# Tuning a nanobody against an anti-sigma factor antagonist

The target is a bacterial anti-sigma factor antagonist.

Target sequence: MSSLSFLEKTYLNWSVLSVDGQIDSKTVGEFKEALDQKLLTSKCLAIDLTLVRFMSSAGLRALLVLHHQTSSQGLSLVFVGINEDIQDVMRVTGFHQHFTLVSSLDELQPAVQ

Starting nanobody, numbered sequentially rather than by an antibody scheme: QVQLVESGGGLVQAGGSLRLSCAASGFTYPFPQMHWYRQAPGKEREWVAAISGRSGYTHYADSVKGRFTISRDNAKNTVYLQMNSLKPEDTAVYYCNVEEFSPGDDIYDYWGQGTQVTVSA

This is the structural model for those sequences.
């Protein structure tokens, strides 16, 4: 089981967390912790999942939890580069109706606070 | 009802091969992610391999990389585990597993009954 790699940067006033690796039962804890840290320090979050090919159900739940947390705190959240398998699951469950999704960082508009 | 039925287990000598099948039915989502797990006597159940839904992306535990191949036939709702270069350490009950999302609520885990694989030295 490989660990995750994280890259952080600022882009157009978004606090960007880029994730490289697979979100599975062994790595989902690391993923949740990274999301929690970003939530503590940022008002406009972009989670870049372009390099994530596989995400377990626990990982998908972590995205939903983050969405609820940001919504309850009035924070902005966008997901970047989610692949077709994950988007299909979001569509079936109705999760996509709540999320802001873009295909790449280049599609982001400047964050509004 | 979701049902998962494993087959293809048996006794094989070290260095041999087996092909496991997992027939799945009753899912509301047409391309669920599917997994193989195994549990050796006296050990915790461990993850072996996964295959994603539509794209068919595969992912393996380090202990089986290069020896095991997971695949799926979506027309038959069946997932396979081709196990080559088997070792005595691969002896276990092998389970297939599916996680299913329901609209507006929880993620559910479904498990098959398991199929025994025994690799003799």
């Amino acid at each position: 089981m490989s660990s995750l790699s994280f890259l952080e940067k600022t882009y157009l006033n978004w606090s960007v967390l880029s994730v490289d690796g697979q979100i599975d039962s062994k790595t989902v804890g690391e993923f949740k912790e990274a999301l929690d840290q970003k939530l503590l320090t940022s008002k406009c979050l972009a989670i870049d999942l372009t390099l994530v090919r596989f995400m377990s159900s626990a990982g998908l739940r972590a995205l939903l939890v983050l969405h609820h947390q940001t919504s309850s705190q009035g924070l902005s959240l966008v997901f970047v580069g989610i692949n077709e398998d994950i988007q299909d699951v979001m569509r079936v469950t109705g999760f996509h109706q709540h999320f802001t999704l873009v295909s790449s960082l280049d599609e982001l508009q400047p964050a509004v606070q | 009802q979701v049902q998962l039925v494993e087959s293809g287990g048996g006794l094989v000598q070290a260095g041999g091969s087996l092909r496991l099948s997992c027939a799945a039915s009753g899912f509301t989502y047409p391309f669920p992610q599917m997994h193989w797990y195994r549990q050796a006597p006296g050990k915790e159940r461990e993850w072996v391999a996964a295959i994603s839904g539509r794209s068919g992306y595969t992912h393996y535990a380090d202990s089986v990389k290069g020896r095991f191949t997971i695949s799926r036939d979506n027309a038959k709702n069946t997932v396979y585990l081709q196990m080559n270069s088997l070792k005595p350490e691969d002896t276990a009950v092998y389970y297939c597993n599916v996680e299913e999302f329901s609209p507006g609520d929880d993620i559910y885990d479904y498990w098959g009954q398991g199929t025994q694989v025994t690799v003799s030295a």

All structures and binding outcomes here are computed predictions, not experimental measurements.

## Round 1

True or false: Y29S and H35F in CDR1, with G53Y in CDR2, make the nanobody a weaker binder?

Result: True, predicted binding weakens.

Neither this variant nor the starting design can be placed reliably on the target, so contacts cannot explain the loss. The starting design remains the parent, the best design so far, on which each round builds.

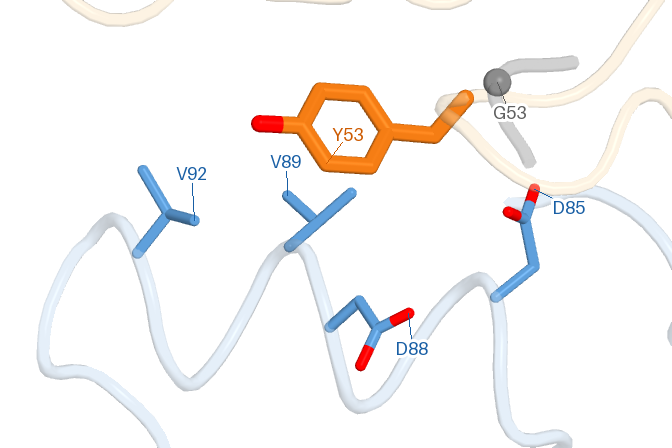
G53Y near target Asp85, Asp88, Val89 and Val92, with the old side chain gray, the new one orange and target residues blue. Here and below, any dashes link polar atoms that lie close in one sampled model; the description keeps to bonds found in a majority of the models.

## Round 2

Are Y29E in CDR1, S52I in CDR2 and E99D in CDR3 likely to reinforce the interaction?

Result: No, they are predicted to undermine it.

The mutations add a negative charge, replace a small polar side chain with a greasy one and shorten an acidic one. With no dependable model of the complex, the cause stays open. The parent is kept.

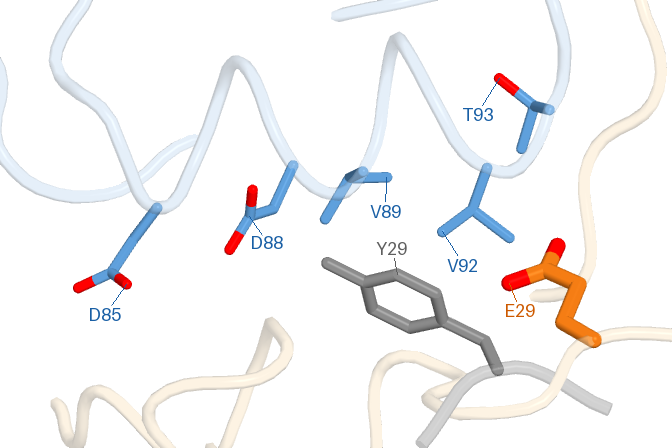
Y29E beside target Asp85, Asp88, Val89, Val92 and Thr93.

## Round 3

Would a variant with G53K in CDR2 and G104R and D106P in CDR3 be preferred over the parent?

Result: No, the parent is expected to bind better, and it stays.

Replacing glycines and introducing proline restricts the shapes a loop can take, and the binder also becomes more positive. Either could matter, but there is no trustworthy binding geometry to check.

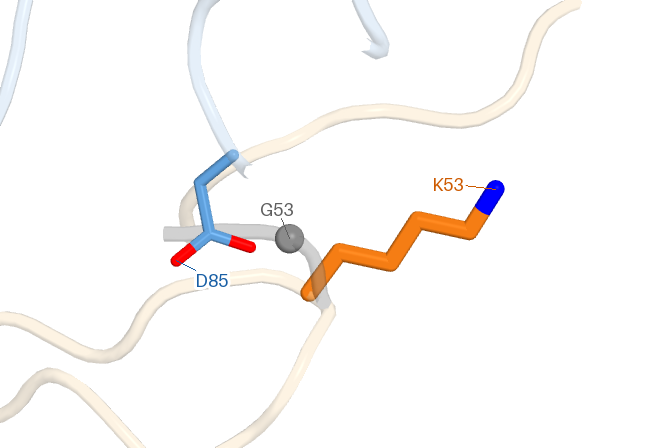
G53K shown with target Asp85.

## Round 4

How does the binder fare with Y29V in CDR1 and Y57K in CDR2?

Result: It probably underperforms the parent, according to the model.

Aromatic rings give way to a small branched side chain and a flexible, positive one. The binder's placement remains too uncertain to explain the result, and both mutations are dropped.

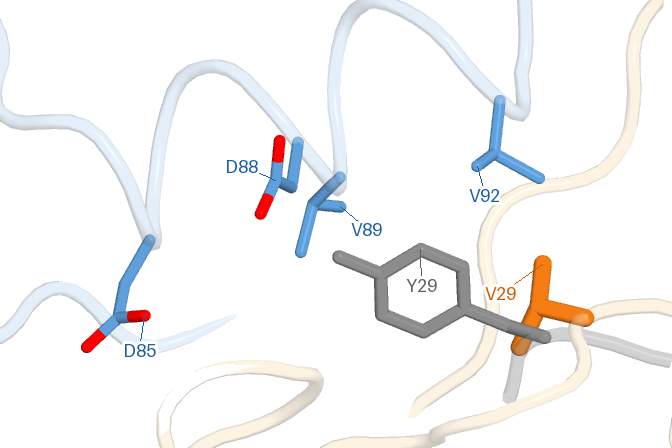
Y29V near target Asp85, Asp88, Val89 and Val92.

## Round 5

True or false: F101L and D105A, both in CDR3, weaken binding?

Result: False, predicted binding becomes far stronger.

The nanobody now settles into a defined position. Its Leu101 rests against target Leu60 and Phe95, a hydrophobic patch, while the backbone of its Ala105 hydrogen-bonds to target Arg61. Leucine may fit where a rigid ring does not, though the gain cannot be assigned to either mutation alone. Both enter the new parent.

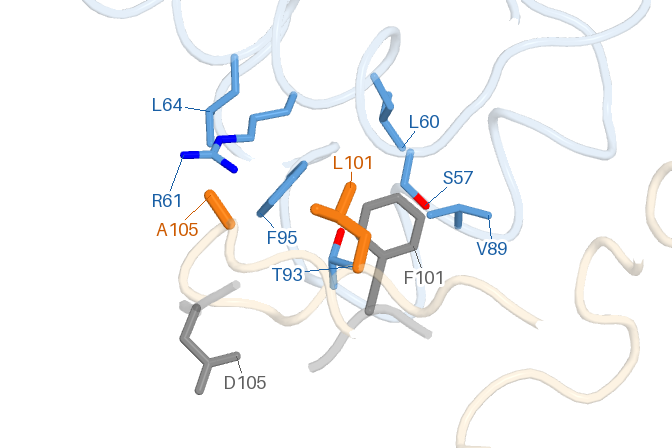
F101L and D105A with target residues including Leu60, Arg61 and Phe95.

## Round 6

Is the interaction likely to be reinforced by S55A and Y57R in CDR2, plus I107M in CDR3?

Result: No, the model suggests it is undermined.

Binder Ala55 keeps a backbone hydrogen bond to target Asp85 but lacks the one serine's hydroxyl makes. Binder Arg57 gives up tyrosine's packing against target Gln22, Arg53 and Phe54. It gains a salt bridge to target Asp85 but lies near target Arg53, where repulsion may offset the benefit. Binder Met107 touches the same residues as isoleucine. The parent stands.

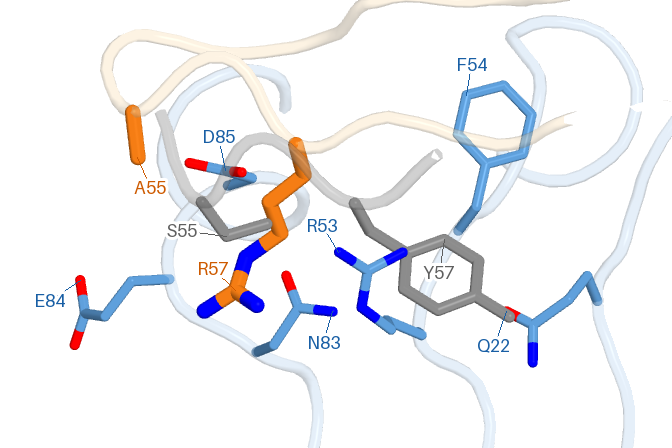
Y57R and S55A near target Gln22, Arg53, Phe54 and Asp85.

## Round 7

Would Q33N in CDR1, with S55T and Y57R in CDR2, be preferred for engaging the target?

Result: No, the parent is predicted to bind far better.

In the parent, Gln33 lies against target Phe54 and hydrogen-bonds to the backbone of target Met55. Asparagine may be too short to do the same. However, the variant has no reliable placement, and two other contact residues change at once, so this is only a guess. Nothing carries forward.

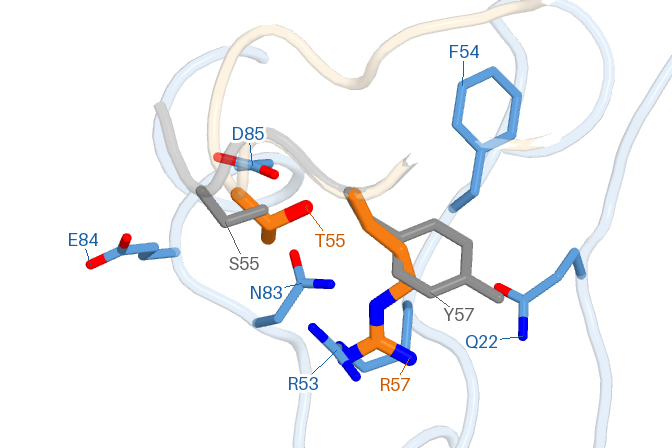
Y57R and S55T, overlaid on the parent's pose, near target Arg53, Phe54 and Asp85.

## Round 8

How do S55R in CDR2 and S102T in CDR3 affect the binder?

Result: The variant is expected to outperform the parent, and replaces it.

Binder Arg55 loses serine's side-chain hydrogen bond to target Asp85 but keeps the backbone one, and adds a salt bridge to target Glu84. Nearby, the backbone of binder Gly53 also bonds to that aspartate. Binder residue 102 only grazes target Thr93 and Phe95 before and after. A positive charge facing an acidic patch is the likelier explanation, though it is not tested alone.

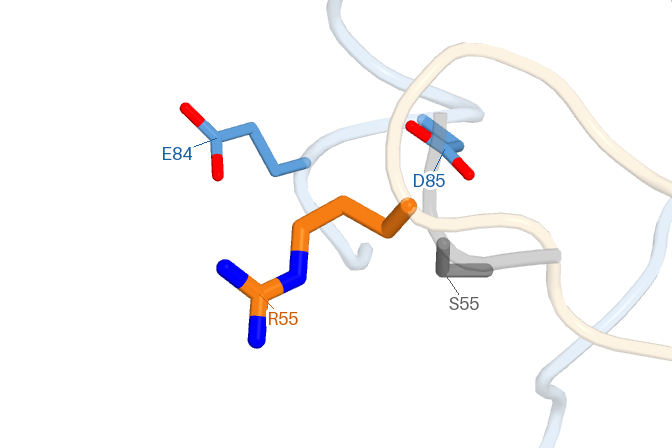
S55R beside target Glu84 and Asp85.

## Round 9

True or false: Q33W in CDR1, S52T in CDR2 and G104S in CDR3 make a weaker binder?

Result: False, modelled binding is stronger, and all three are kept.

Binder Trp33 gives up glutamine's hydrogen bond to the target Met55 backbone but spreads across target Phe54, Asp85, Ile86 and Val89. A broad ring plausibly suits this largely hydrophobic surface. Binder Thr52 preserves serine's contacts, and binder Ser104 makes no lasting contact. Binder Arg54 also gains a salt bridge to target Glu84, so the benefit may have several sources.

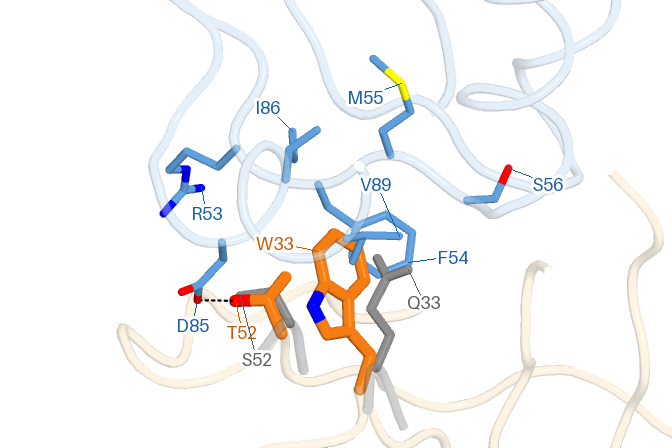
Q33W and S52T with target Phe54, Met55, Asp85, Ile86 and Val89.

## Round 10

Are the CDR3 mutations I107F and Y108N likely to reinforce the interaction?

Result: No, they are predicted to undermine it severely.

Binder Phe107 touches target Ser57 and Arg61, as isoleucine does, and binder residue 108 has no stable contact in either form. Yet binder Glu99 loses its hydrogen bond to the backbone of target Ser57, which suggests the pair disturbs how CDR3 sits. The parent is retained.

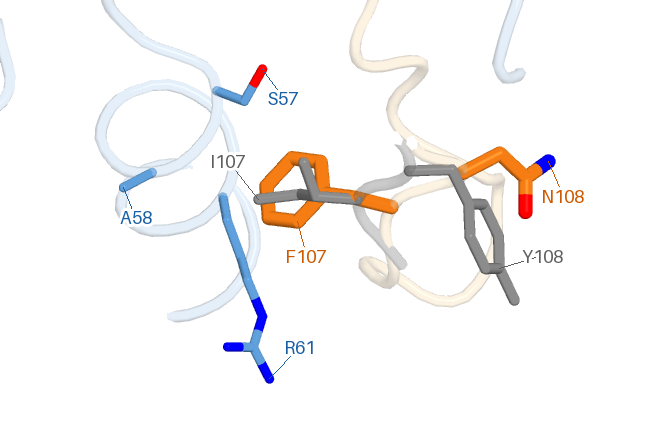
I107F and Y108N with target Ser57, Ala58 and Arg61.

## Round 11

Would I107F paired with T28P in CDR1 be preferred over the parent?

Result: No, computed binding is better for the parent, which stays.

Binder Phe107 now also reaches target Leu64, while binder residue 28 has no persistent contact before or after. Elsewhere, binder Trp33 trades target Asp85 for Met55, Ser56 and Ser57, and binder Arg54 loses its salt bridge to target Glu84. An extra local contact can come with costs across the interface.

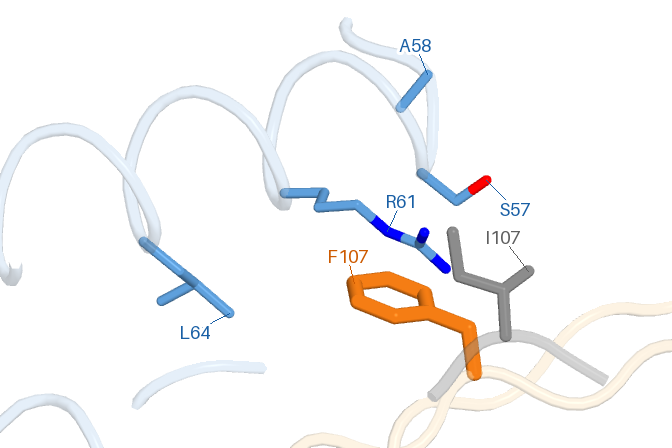
I107F beside target Ser57, Ala58, Arg61 and Leu64.

## Round 12

How does the binder respond to T52S and L101F, which restore two starting residues?

Result: It is predicted to underperform the parent by a wide margin.

Binder Ser52 still hydrogen-bonds to target Asp85 but loses touch with target Phe54. Binder Phe101 keeps target Leu60 and Phe95, while exchanging Ser57 and Thr93 for Arg61. The salt bridge from binder Arg54 to target Glu84 also goes. Together with round 5, this suggests leucine fits the patch better. Neither reversion is kept.

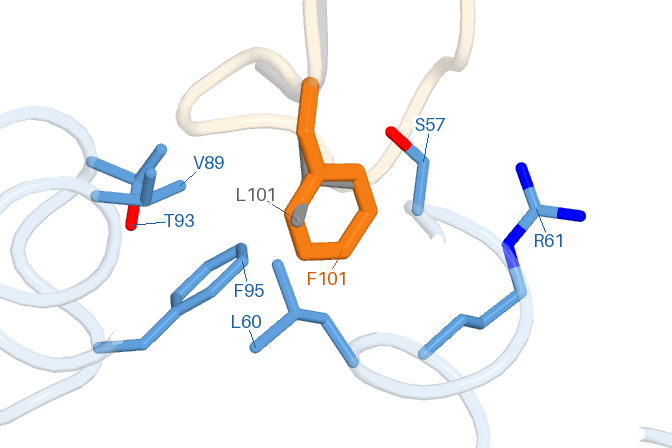
L101F among target Ser57, Leu60, Arg61, Thr93 and Phe95.

## Round 13

True or false: L101N and I107L in CDR3 weaken the binder?

Result: True, predicted binding is far weaker.

The variant no longer has a well-defined position on the target. Asparagine is close to leucine in size but polar, so burying it against target Leu60 and Phe95 would probably be costly. Reshaping binder residue 107 may contribute too. The parent is unchanged.

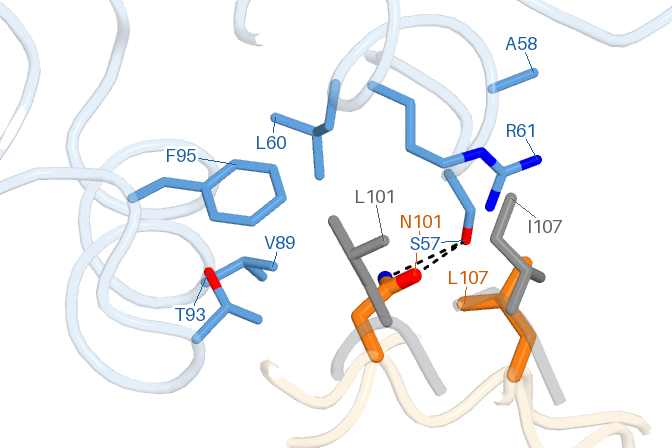
L101N and I107L with target Ser57, Leu60, Arg61 and Phe95.

## Round 14

Is the interaction likely to be reinforced by T28P and F31P in CDR1, together with I107F?

Result: No, it is expected to be greatly undermined.

Neither CDR1 position holds a steady contact, yet the nanobody shifts on the target. Its Trp33 leaves target Phe54, Asp85 and Ile86 for Met55, Ser56 and Ser57, and its residue 107 loses target Arg61. The drop is larger than in round 11, which lacks only F31P, so that proline may distort the loop leading into binder Trp33. The variant is discarded.

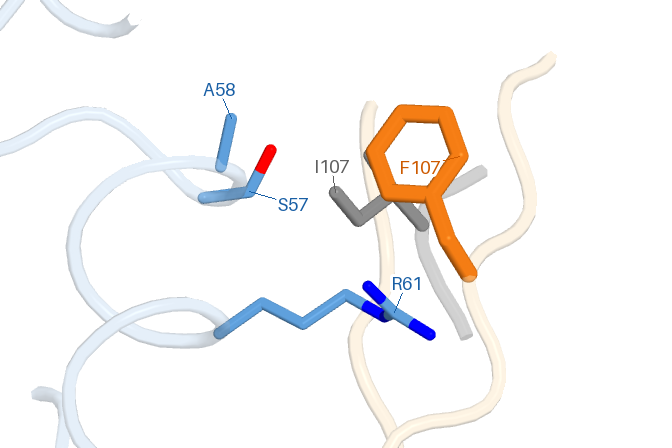
I107F shown with target Ser57, Ala58 and Arg61.

## Round 15

Would G53A in CDR2 with P103V in CDR3 be the preferred design?

Result: No, the parent binds far better in the model, and is kept.

Direct contacts do not explain this: binder Ala53 retains the backbone bond to target Asp85, and binder Val103 still meets target Thr93. The neighbours do change. Binder Gly56 loses its backbone bond to target Asp85, and binder Trp33 loses target Val89. Binder Arg54 gains a salt bridge to target Asp88 but approaches the positive target Arg91. The original glycine and proline may help maintain loop shape.

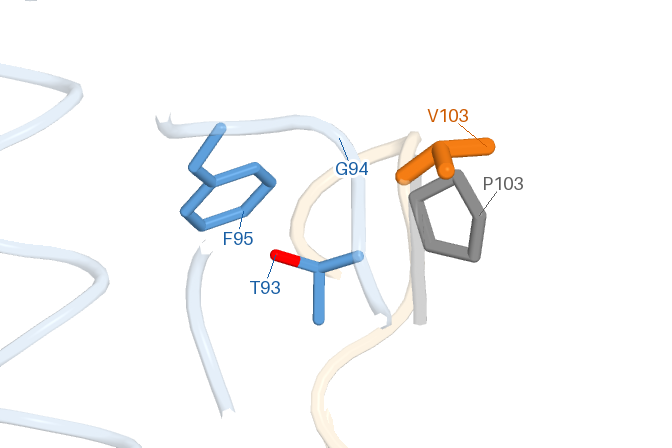
P103V beside target Thr93, Gly94 and Phe95.

## Round 16

How does a variant with H59R in CDR2 and L101I in CDR3 compare with the parent?

Result: It probably underperforms, going by the prediction.

Binder His59 lies against target Gln22, Asp24 and Phe54 and hydrogen-bonds to the aspartate. Arginine engages only the glutamine, so a nearby opposite charge does not guarantee a salt bridge. Binder Ile101, branching closer to the backbone than leucine, swaps target Thr93 for Arg61. Either mutation could be responsible, and neither is adopted.

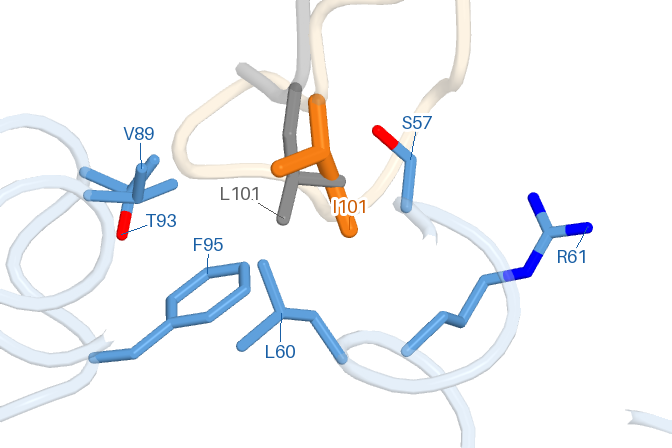
L101I among target Ser57, Leu60, Arg61, Thr93 and Phe95.

## Round 17

True or false: W33I in CDR1 and R54N in CDR2 weaken binding?

Result: True, computed binding is much weaker, and the parent stays.

Binder Ile33 touches target Phe54 and Ser56 but no longer covers Asp85, Ile86 and Val89. Binder Asn54 keeps the backbone bond to target Asp85 but cannot form arginine's salt bridge to target Glu84. Binder His35 also loses target Phe54. Reduced coverage and lost charge pairing may both contribute.

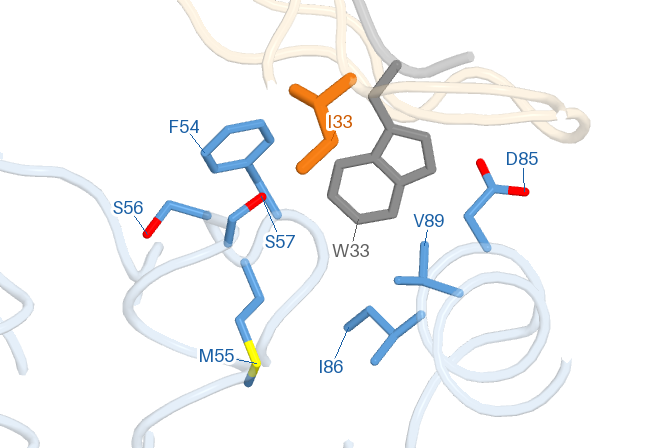
W33I near target Phe54, Ser56, Asp85, Ile86 and Val89.

## The final design

The best design comes from round 9 and carries Q33W, S52T, S55R, F101L, S102T, G104S and D105A. It is predicted to bind far better than the starting nanobody, though confidence in its modelled interface is only moderate.

Final sequence: QVQLVESGGGLVQAGGSLRLSCAASGFTYPFPWMHWYRQAPGKEREWVAAITGRRGYTHYADSVKGRFTISRDNAKNTVYLQMNSLKPEDTAVYYCNVEELTPSADIYDYWGQGTQVTVSA

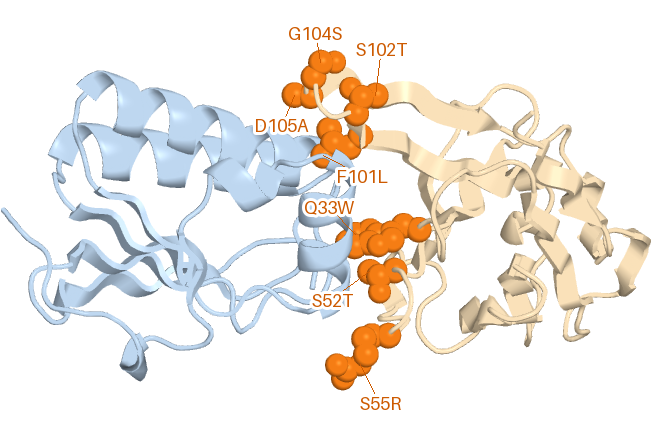
The final complex, with the target pale blue, the binder pale orange and side chains that differ from the start as orange spheres.

## What this target wants from a binder

Because mutations always come in groups here, preferences at single positions are inferences.

At the hydrophobic patch around target Leu60 and Phe95, the predictions favor leucine at binder position 101; variants with phenylalanine, isoleucine or asparagine all fare worse. Alongside it, binder Glu99 hydrogen-bonds to target Ser57, the binder Ala105 backbone bonds to target Arg61, and binder Ile107 rests against both target residues.

Across target Phe54, Ile86 and Val89, they favor a broad aromatic side chain, tryptophan, at binder position 33. Binder His35, Ala50, Thr52 and His59 help surround that phenylalanine, with His59 also bonding to target Asp24.

At the acidic target pair Glu84 and Asp85, they favor a positive CDR2. Binder Arg54 and Arg55 pair with the glutamate, while the Thr52 hydroxyl and the backbone of binder residues 53 to 56 hold the aspartate.

The predictions disfavor combinations that put lysine or arginine at binder position 57, near target Arg53, or phenylalanine at binder position 107. They also argue against a proline at binder position 31 and against replacing binder Gly53 and Pro103 together, probably because loop shape keeps the contact residues in place.